Designing a nanobody against catechol 2,3-dioxygenase

The target is catechol 2,3-dioxygenase, although the sequence used here may cover only one domain.

Target sequence: MSGISVRYIVDDVDAAVNFYQQHLGFSVAFRPAPGFAILTKDGFRLLVSAMTGPGGAPQAMPDGRKPEPGGWNRIQIEVADLEAQVAALRQAGARFRNEIVQGMGGKQILLDDPAGNPIELFEASKK

Starting nanobody: DVQLVESGGGLVQPGGSLRLSCAASGFTSGINIMGWFRQAPGKEREFIGAIFVEDGATFYAVSEWGRFTISRDNSKNTLYLQMNSLRPEDTAVYYCAAVERRPGDPGTLIYYWGQGTLVTVSS

Backbone model:
């Protein structure tokens, strides 16, 4: 059996691991090298890979494009109390792309991890 | 005690294949990942890939994409590394590892290592 994972490219694996572990409830499942870690939360696996250093993850594509953090495709983490989570993250210095947005299914906000990868926090509507 | 014993190394010509085995025993409930590493002469130990014991999900260092395959036989508690299209730069001592995450101490990983098995790729 094989699973599905998401890989985020980061500029500093230790900083990324600390951020996800301290603020978003991830645990470290595996740290085989300075440039790679596997984080887990609720059965979800997040791979963090360095932008630079040895190995294949930082290698440029045949067409010359280099792997980099960023973009708009993101992981979504459901939270029980979005305002409280956002307040704690702002106090910790996290950078947000917007303010809390109310939609039909609940409210959400986008923030960046230390490397600039997007994370969506979502609180579902109460019945 | 956790014990890991690698086998299957040897001399092979470029372009050839080898299958390494790692027999494991003495596991605790905290061991949830097994993996392969290698160390070429004069280089640091390099991660190849790993497998989660519970569900068999595999993860590879990107540089080994497509040539190496990790699998595990749960009934025999044996980890395998299938290596294809071998090149002289694959010459190294190959190590099996198991990773323990202790209950109640989520920041600590304990690694158990086998003795290694030598793979030499030479024409």
């Amino acid at each position: 059996m094989s699973g599905i994972s998401v890989r985020y490219i980061v500029d500093d694996v230790d900083a990324a691991v600390n951020f996800y572990q301290q603020h978003l409830g991830f645990s470290v499942a595996f740290r085989p090298a300075p440039g790679f870690a596997i984080l887990t939360k609720d059965g979800f696996r997040l791979l963090v890979s360095a932008m630079t250093g040895p190995g294949g993850a930082p290698q440029a594509m045949p067409d010359g494009r280099k792997p980099e953090p960023g973009g708009w495709n993101r992981i979504q983490i459901e939270v029980a109390d979005l305002e409280a989570q956002v307040a704690a993250l702002r106090q910790a210095g996290a950078r947000f792309r917007n303010e809390i947005v109310q939609g039909m299914g609940g409210k959400q906000i986008l923030l960046d991890d230390p490397a600039g990868n997007p994370i969506e926090l979502f609180e579902a509507s109460k019945k | 005690d956790v014990q890991l014993v690698e086998s299957g190394g040897g001399l092979v010509q470029p372009g050839g294949s080898l299958r390494l085995s790692c027999a494991a025993s003495g596991f605790t409930s905290g061991i949830n990942i097994m993996g392969w590493f290698r160390q070429a002469p004069g280089k640091e130990r390099e991660f190849i890939g790993a497998i989660f014991v519970e569900d068999g999900a595999t993860f590879y260092a990107v540089s080994e994409w497509g040539r190496f395959t990790i699998s595990r036989d749960n009934s025999k508690n044996t980890l395998y590394l299938q290596m294809n299209s071998l090149r002289p730069e694959d010459t190294a001592v190959y190590y099996c590892a198991a990773v323990e995450r202790r209950p109640g101490d989520p920041g600590t990983l304990i690694y158990y290592w086998g003795q290694g098995t030598l793979v030499t790729v030479s024409s």

The site spans target strands and loops, with a hydrophobic patch (A29, F30, P32, F36, I38, L47) beside positively charged R45. Numbering runs sequentially along each chain and follows no antibody scheme. All structures and outcomes here are computed predictions, not laboratory measurements. Each variant is built on and compared with the reference, the best design so far.

1. In the computational model, does D55->L/G56->I/R101->Y tighten or loosen the complex? Prediction: It loosens it, and the starting design remains the reference. There, binder D55 in CDR2 forms a salt bridge with target R45, R101 in CDR3 hydrogen-bonds to target S27, and G56 has no stable contact. The variant cannot be placed reliably, but leucine's inability to pair charges is one plausible cost.

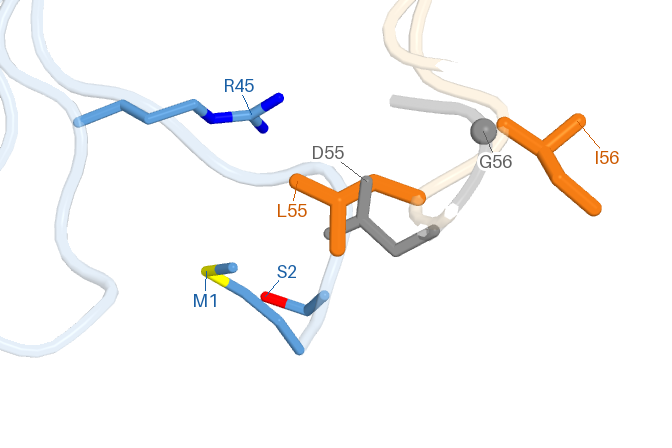
Binder D55->L/G56->I near target M1, S2 and R45, with old side chains gray, new ones orange and target residues blue. Throughout, dashed lines are the polar contacts of just the one model drawn; the text counts only contacts that most of the models share.

2. Is P106->H/Y111->E harmful or helpful to the complex? Prediction: Helpful, and this becomes the reference. In CDR3, H106 only grazes the target, as proline does, while E111 gives up tyrosine's hydrogen bond to the target R31 backbone. The benefit may come from a shifted pose: binder Y60 gains a backbone hydrogen bond to target R7, and T108 and I110 settle against target V28 and F30 respectively, although binder I33 and L109 lose packing.

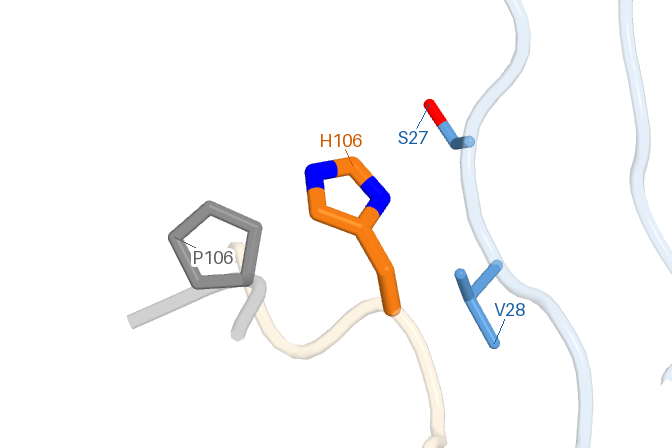
Binder P106->H near target S27 and V28, with the old binder overlaid on the new pose.

3. Is the D55->M/A57->N variant a stronger or weaker binder than the reference? Prediction: Much weaker. Methionine cannot keep the salt bridge to target R45, and asparagine enlarges a CDR2 residue that just brushes target S2 and R45. No trustworthy pose emerges, so the lost charge is again only a suspect.

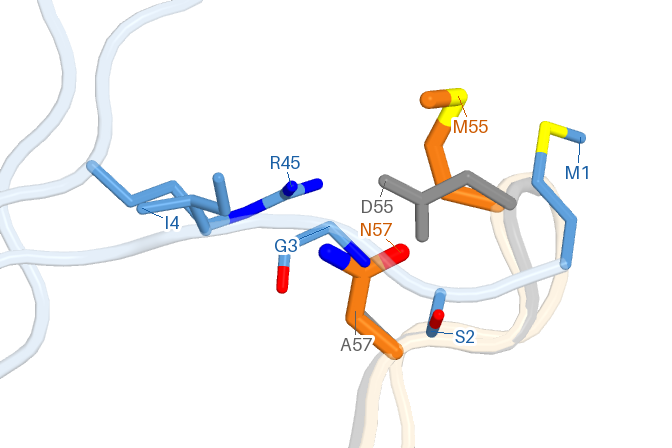
Binder D55->M/A57->N near target M1, S2, G3, I4 and R45.

4. Does I33->V/H106->G/I110->V tighten or loosen the modelled complex? Prediction: It loosens it. V33 in CDR1 still meets target F30, but the shortened V110 no longer does, and G106 only skims target Q21. As the pose shifts, binder T108 leaves target V28. New packing by binder F37 and F59 apparently fails to compensate.

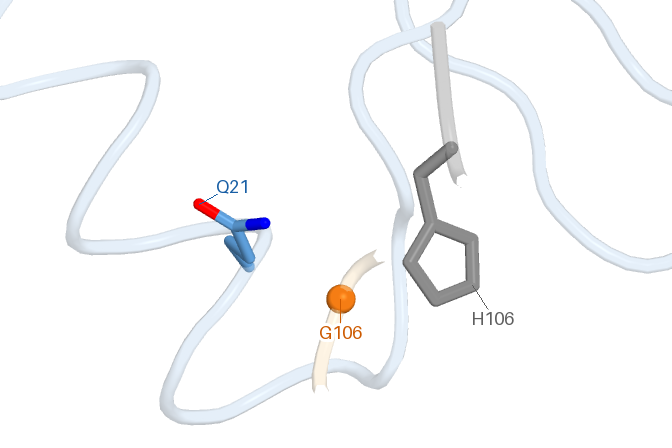
Binder H106->G near target Q21, with the old binder overlaid on the new pose.

5. Does I33->V/F59->M/H106->Y harm or help the complex? Prediction: It harms it greatly. In the reference, F59 in CDR2 lies against target I38, R45 and L47, while I33 meets target F30 and H106 makes only glancing contact. Flexible methionine may be a poor replacement for the flat ring, but there is no reliable pose to check.

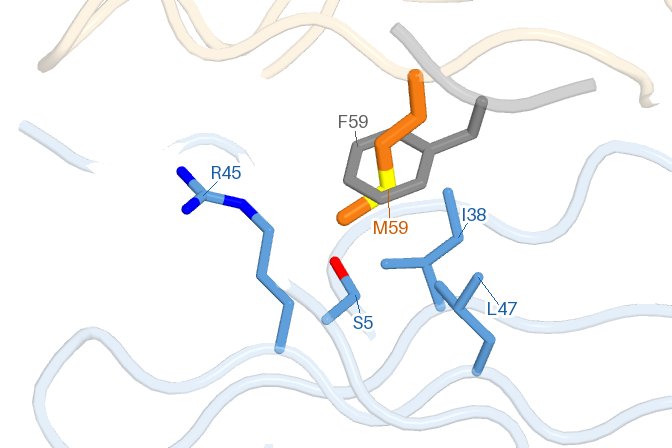
Binder F59->M near target S5, I38, R45 and L47.

6. Does A50->L/D55->K/V99->I make a stronger or weaker binder? Prediction: Far weaker, with no dependable pose. Binder A50 in CDR2 and V99 in CDR3 already touch target F30, so larger side chains may crowd it. Lysine also puts a positive charge where aspartate pairs with target R45. Any of these could contribute.

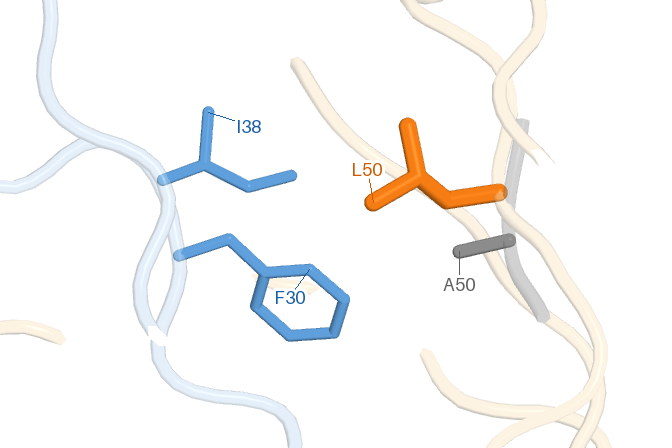
Binder A50->L near target F30 and I38.

7. In the model, does I33->V/T108->P/E111->Y tighten or loosen the complex? Prediction: It tightens it, and all three substitutions carry forward. Restored Y111 rests on target F30 and hydrogen-bonds to the R31 backbone, where glutamate has no lasting contact. V33 stays on target F30, while P108 gives up threonine's contact with target V28. In the shifted pose, binder L109 and R102 engage V28 instead, through packing and a hydrogen bond to its backbone, while the Y60 and I110 contacts from variant 2 disappear. Tyrosine plausibly helps, but its effect is not isolated.

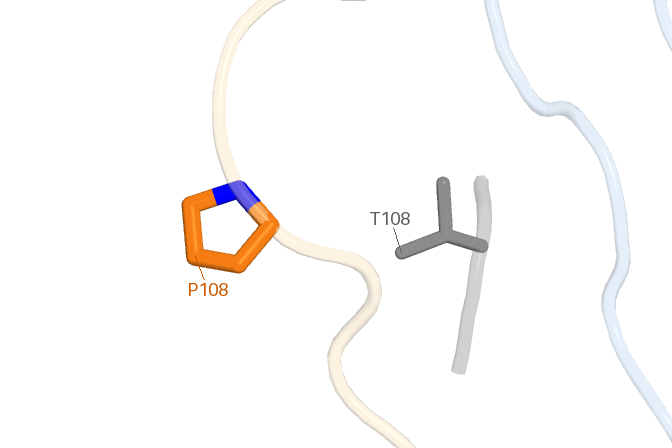
Binder T108->P, with the old binder overlaid on the new pose and no target residue near enough to draw.

8. Is F52->V/G56->I/Y111->F harmful or helpful? Prediction: Very harmful, leaving the pose uncertain. Binder F52 in CDR2 spans target A29, I38 and R45, a reach valine probably lacks. Isoleucine adds bulk near target M1 and S2, and F111 lacks tyrosine's hydrogen-bonding hydroxyl.

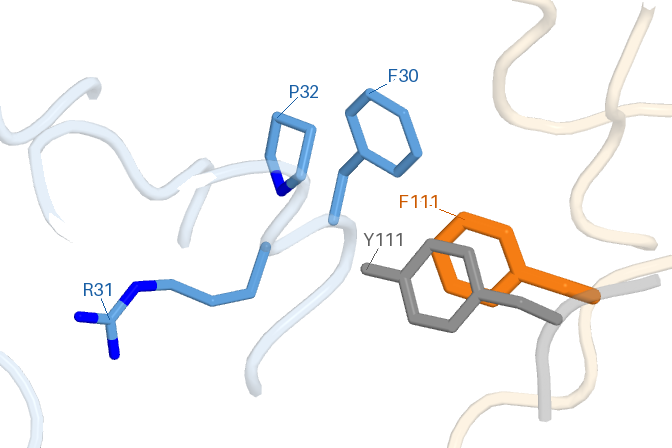
Binder Y111->F near target F30, R31 and P32.

9. Is the R101->K/D105->R variant a stronger or weaker binder than the reference? Prediction: Neither; it is about on par and is not kept. Neither residue at binder position 101 holds a steady contact here. Whereas D105 in CDR3 grazes target S27, R105 lies along target G25 and S27 and hydrogen-bonds to the Q21 and F26 backbones. The contacts do not explain why this brings no gain.

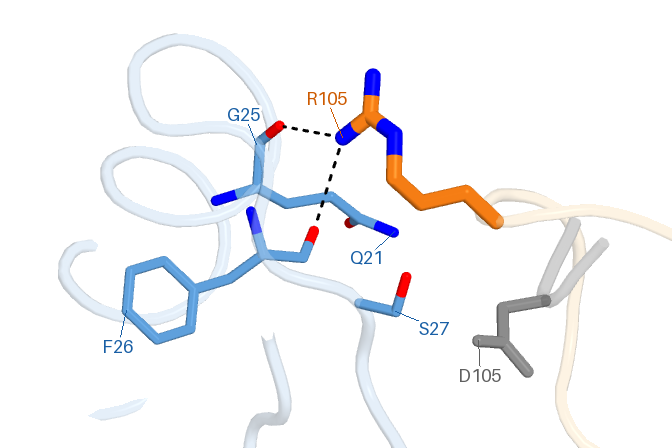
Binder D105->R near target Q21, G25, F26 and S27, with the old binder overlaid on the new pose.

10. Does F59->W/R102->L/Y111->F tighten or loosen the computed complex? Prediction: It loosens it sharply, and the binder cannot be placed with confidence. Tryptophan may be too large for the space by target I38, R45 and L47. The other substitutions remove side-chain groups able to hydrogen-bond to the target backbone at V28 and R31.

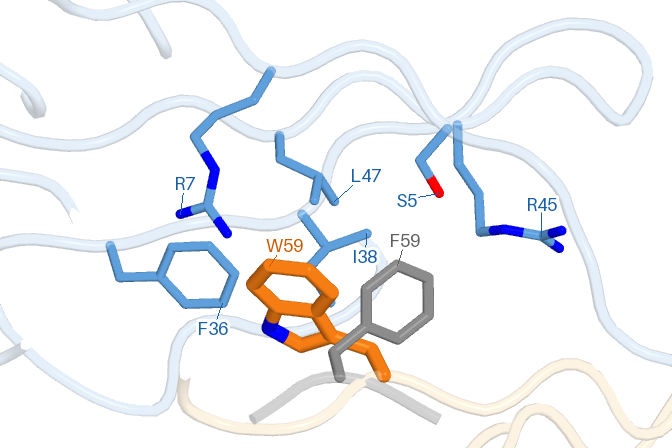
Binder F59->W near target S5, R7, F36, I38, R45 and L47.

11. Is F52->L/L109->V/Y111->F harmful or helpful to the complex? Prediction: Severely harmful. The binder loses a ring beside target I38 and R45, shortens the CDR3 side chain covering target V28, A29 and F30, and drops the tyrosine hydroxyl. Poorer packing and hydrogen bonding are reasonable guesses, though no credible pose confirms them.

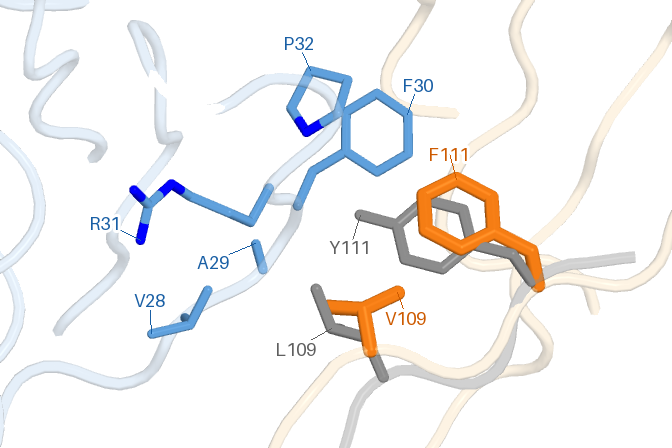
Binder L109->V/Y111->F near target V28 through P32.

12. Does D105->S/L109->Y give a stronger or weaker binder? Prediction: Much weaker, with the pose unresolved. Binder D105 hardly reaches target S27, whereas L109 fits against target V28, A29 and F30. Crowding by the larger tyrosine therefore seems the likelier cause, although serine cannot be cleared.

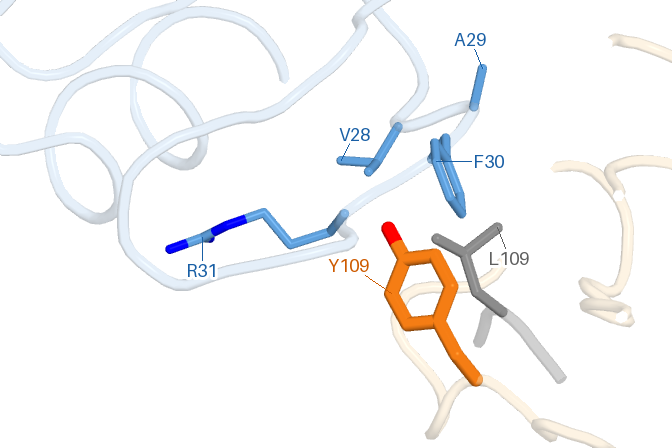
Binder L109->Y near target V28, A29, F30 and R31.

13. In the model, does R102->K/L109->M/Y111->L tighten or loosen the complex? Prediction: It loosens it. K102 loses arginine's hydrogen bond to target V28, and M109 meets target F30 and R31 but leaves V28 and A29. L111 only brushes target F30 and makes no bond to R31. Together these changes suggest a thinner CDR3 hold on this stretch.

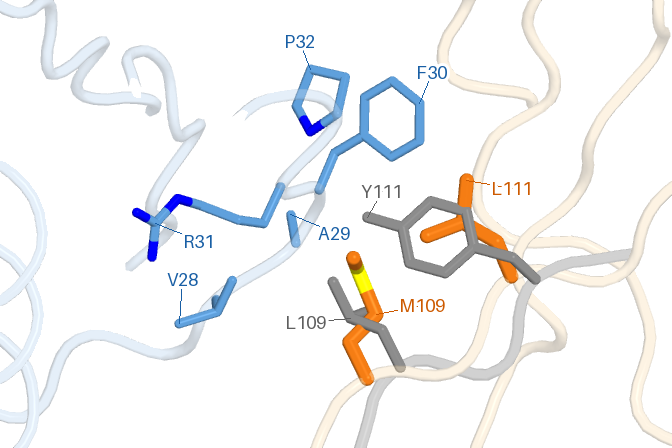
Binder L109->M/Y111->L near target V28 through P32.

14. Does N32->T/T58->K/D105->R harm or help the complex? Prediction: It helps, giving a new reference. T32 in CDR1 loses a faint contact with target A29, position 58 in CDR2 still has no stable partner, and R105 merely grazes target S27, as aspartate does. The hydrogen bond to the target V28 backbone passes from binder R102 to R101. These contacts offer no clear reason for the gain.

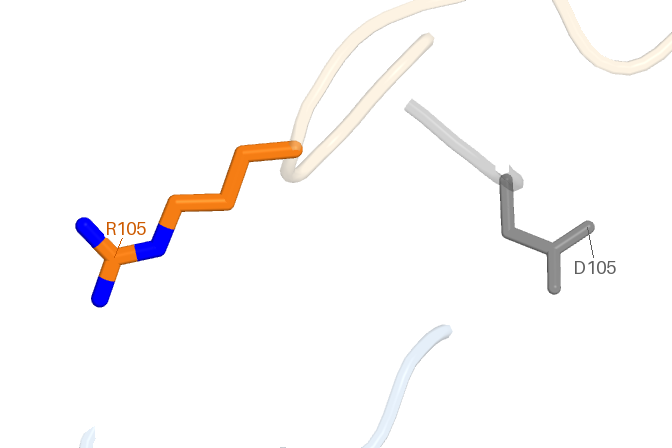
Binder D105->R, with the old binder overlaid on the new pose and no target residue within drawing range.

15. Is the V53->L/R101->K variant a stronger or weaker binder than the reference? Prediction: Stronger, and both substitutions are kept. Position 53 in CDR2 makes no persistent contact before or after, and K101 retains the bond to the target V28 backbone. The benefit may be indirect: binder R105 now hydrogen-bonds to the target Q21 backbone and lies against G25 and F26, although binder Y111 stops packing against target F30.

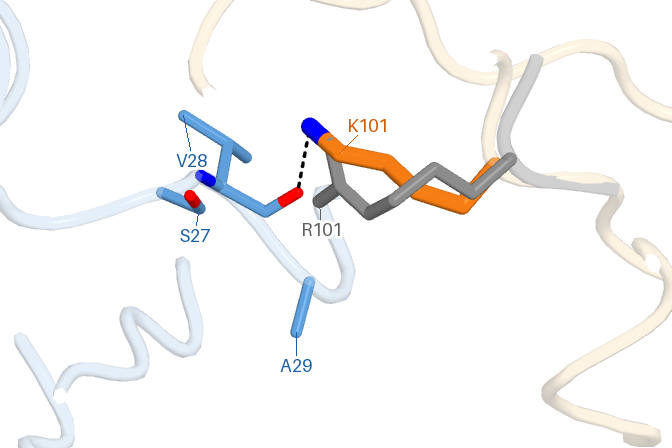
Binder R101->K near target S27, V28 and A29.

16. Does K101->I/H106->Y tighten or loosen the modelled complex? Prediction: It loosens it, so the reference stands. I101 touches target A29, but its nonpolar side chain cannot bond to the V28 backbone. Y106 keeps histidine's packing against target Q21, adding a bond to that backbone and contact with Q22. Meanwhile, binder R105 loses its packing against target G25 and F26 and its backbone bond to S27. The losses appear to outweigh the gains.

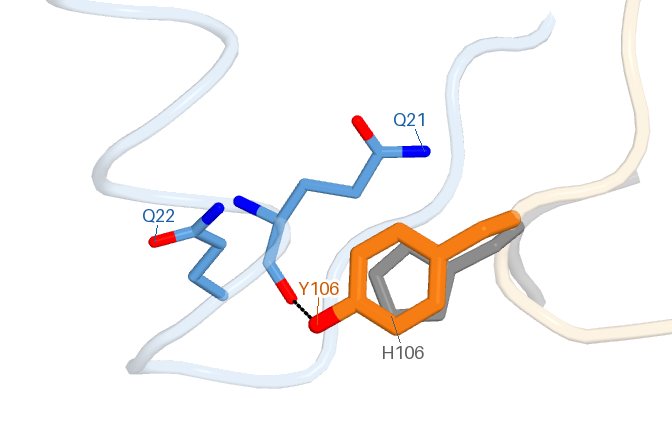
Binder H106->Y near target Q21 and Q22.

The best design overall is variant 15, predicted to bind far better than the starting nanobody. It carries N32->T/I33->V/V53->L/T58->K/R101->K/D105->R/P106->H/T108->P.

Final sequence: DVQLVESGGGLVQPGGSLRLSCAASGFTSGITVMGWFRQAPGKEREFIGAIFLEDGAKFYAVSEWGRFTISRDNSKNTLYLQMNSLRPEDTAVYYCAAVEKRPGRHGPLIYYWGQGTLVTVSS

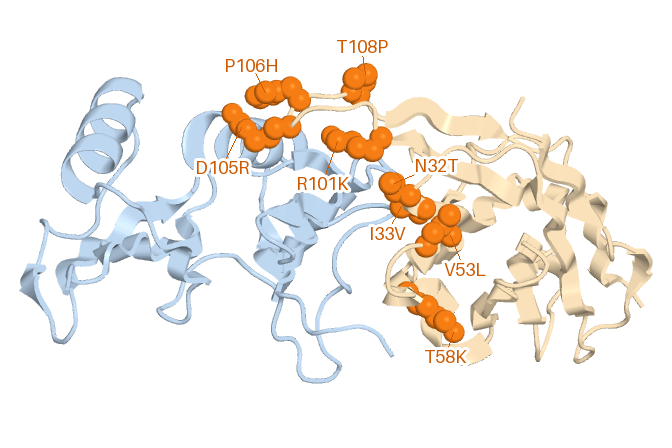
The whole final complex, with the target pale blue, the binder pale orange and side chains that differ from the start as orange spheres.

For this target, the predictions favor a closely fitted hydrophobic core. Binder V33, F47, A50, V99 and L109 surround target F30, framework F37 and F47 meet target P32, and the rings of F52 and F59 cover target I38 and R45. Beside them, acidic D55 pairs with R45. In CDR3, the favored design reaches the target backbone with hydrogen-bond donors: K101 to target V28, R105 to target Q21 and Y111 to target R31.

The predictions argue against removing the binder's negative charge at 55, replacing phenylalanine at 52 or 59, enlarging 50 and 99, or exchanging L109. Every variant with Y111->F also fares much worse, although variant 2 improves without that tyrosine in a different pose. Because all substitutions are tested in combination, these preferences remain inferences, and extra contacts alone do not guarantee better predicted binding.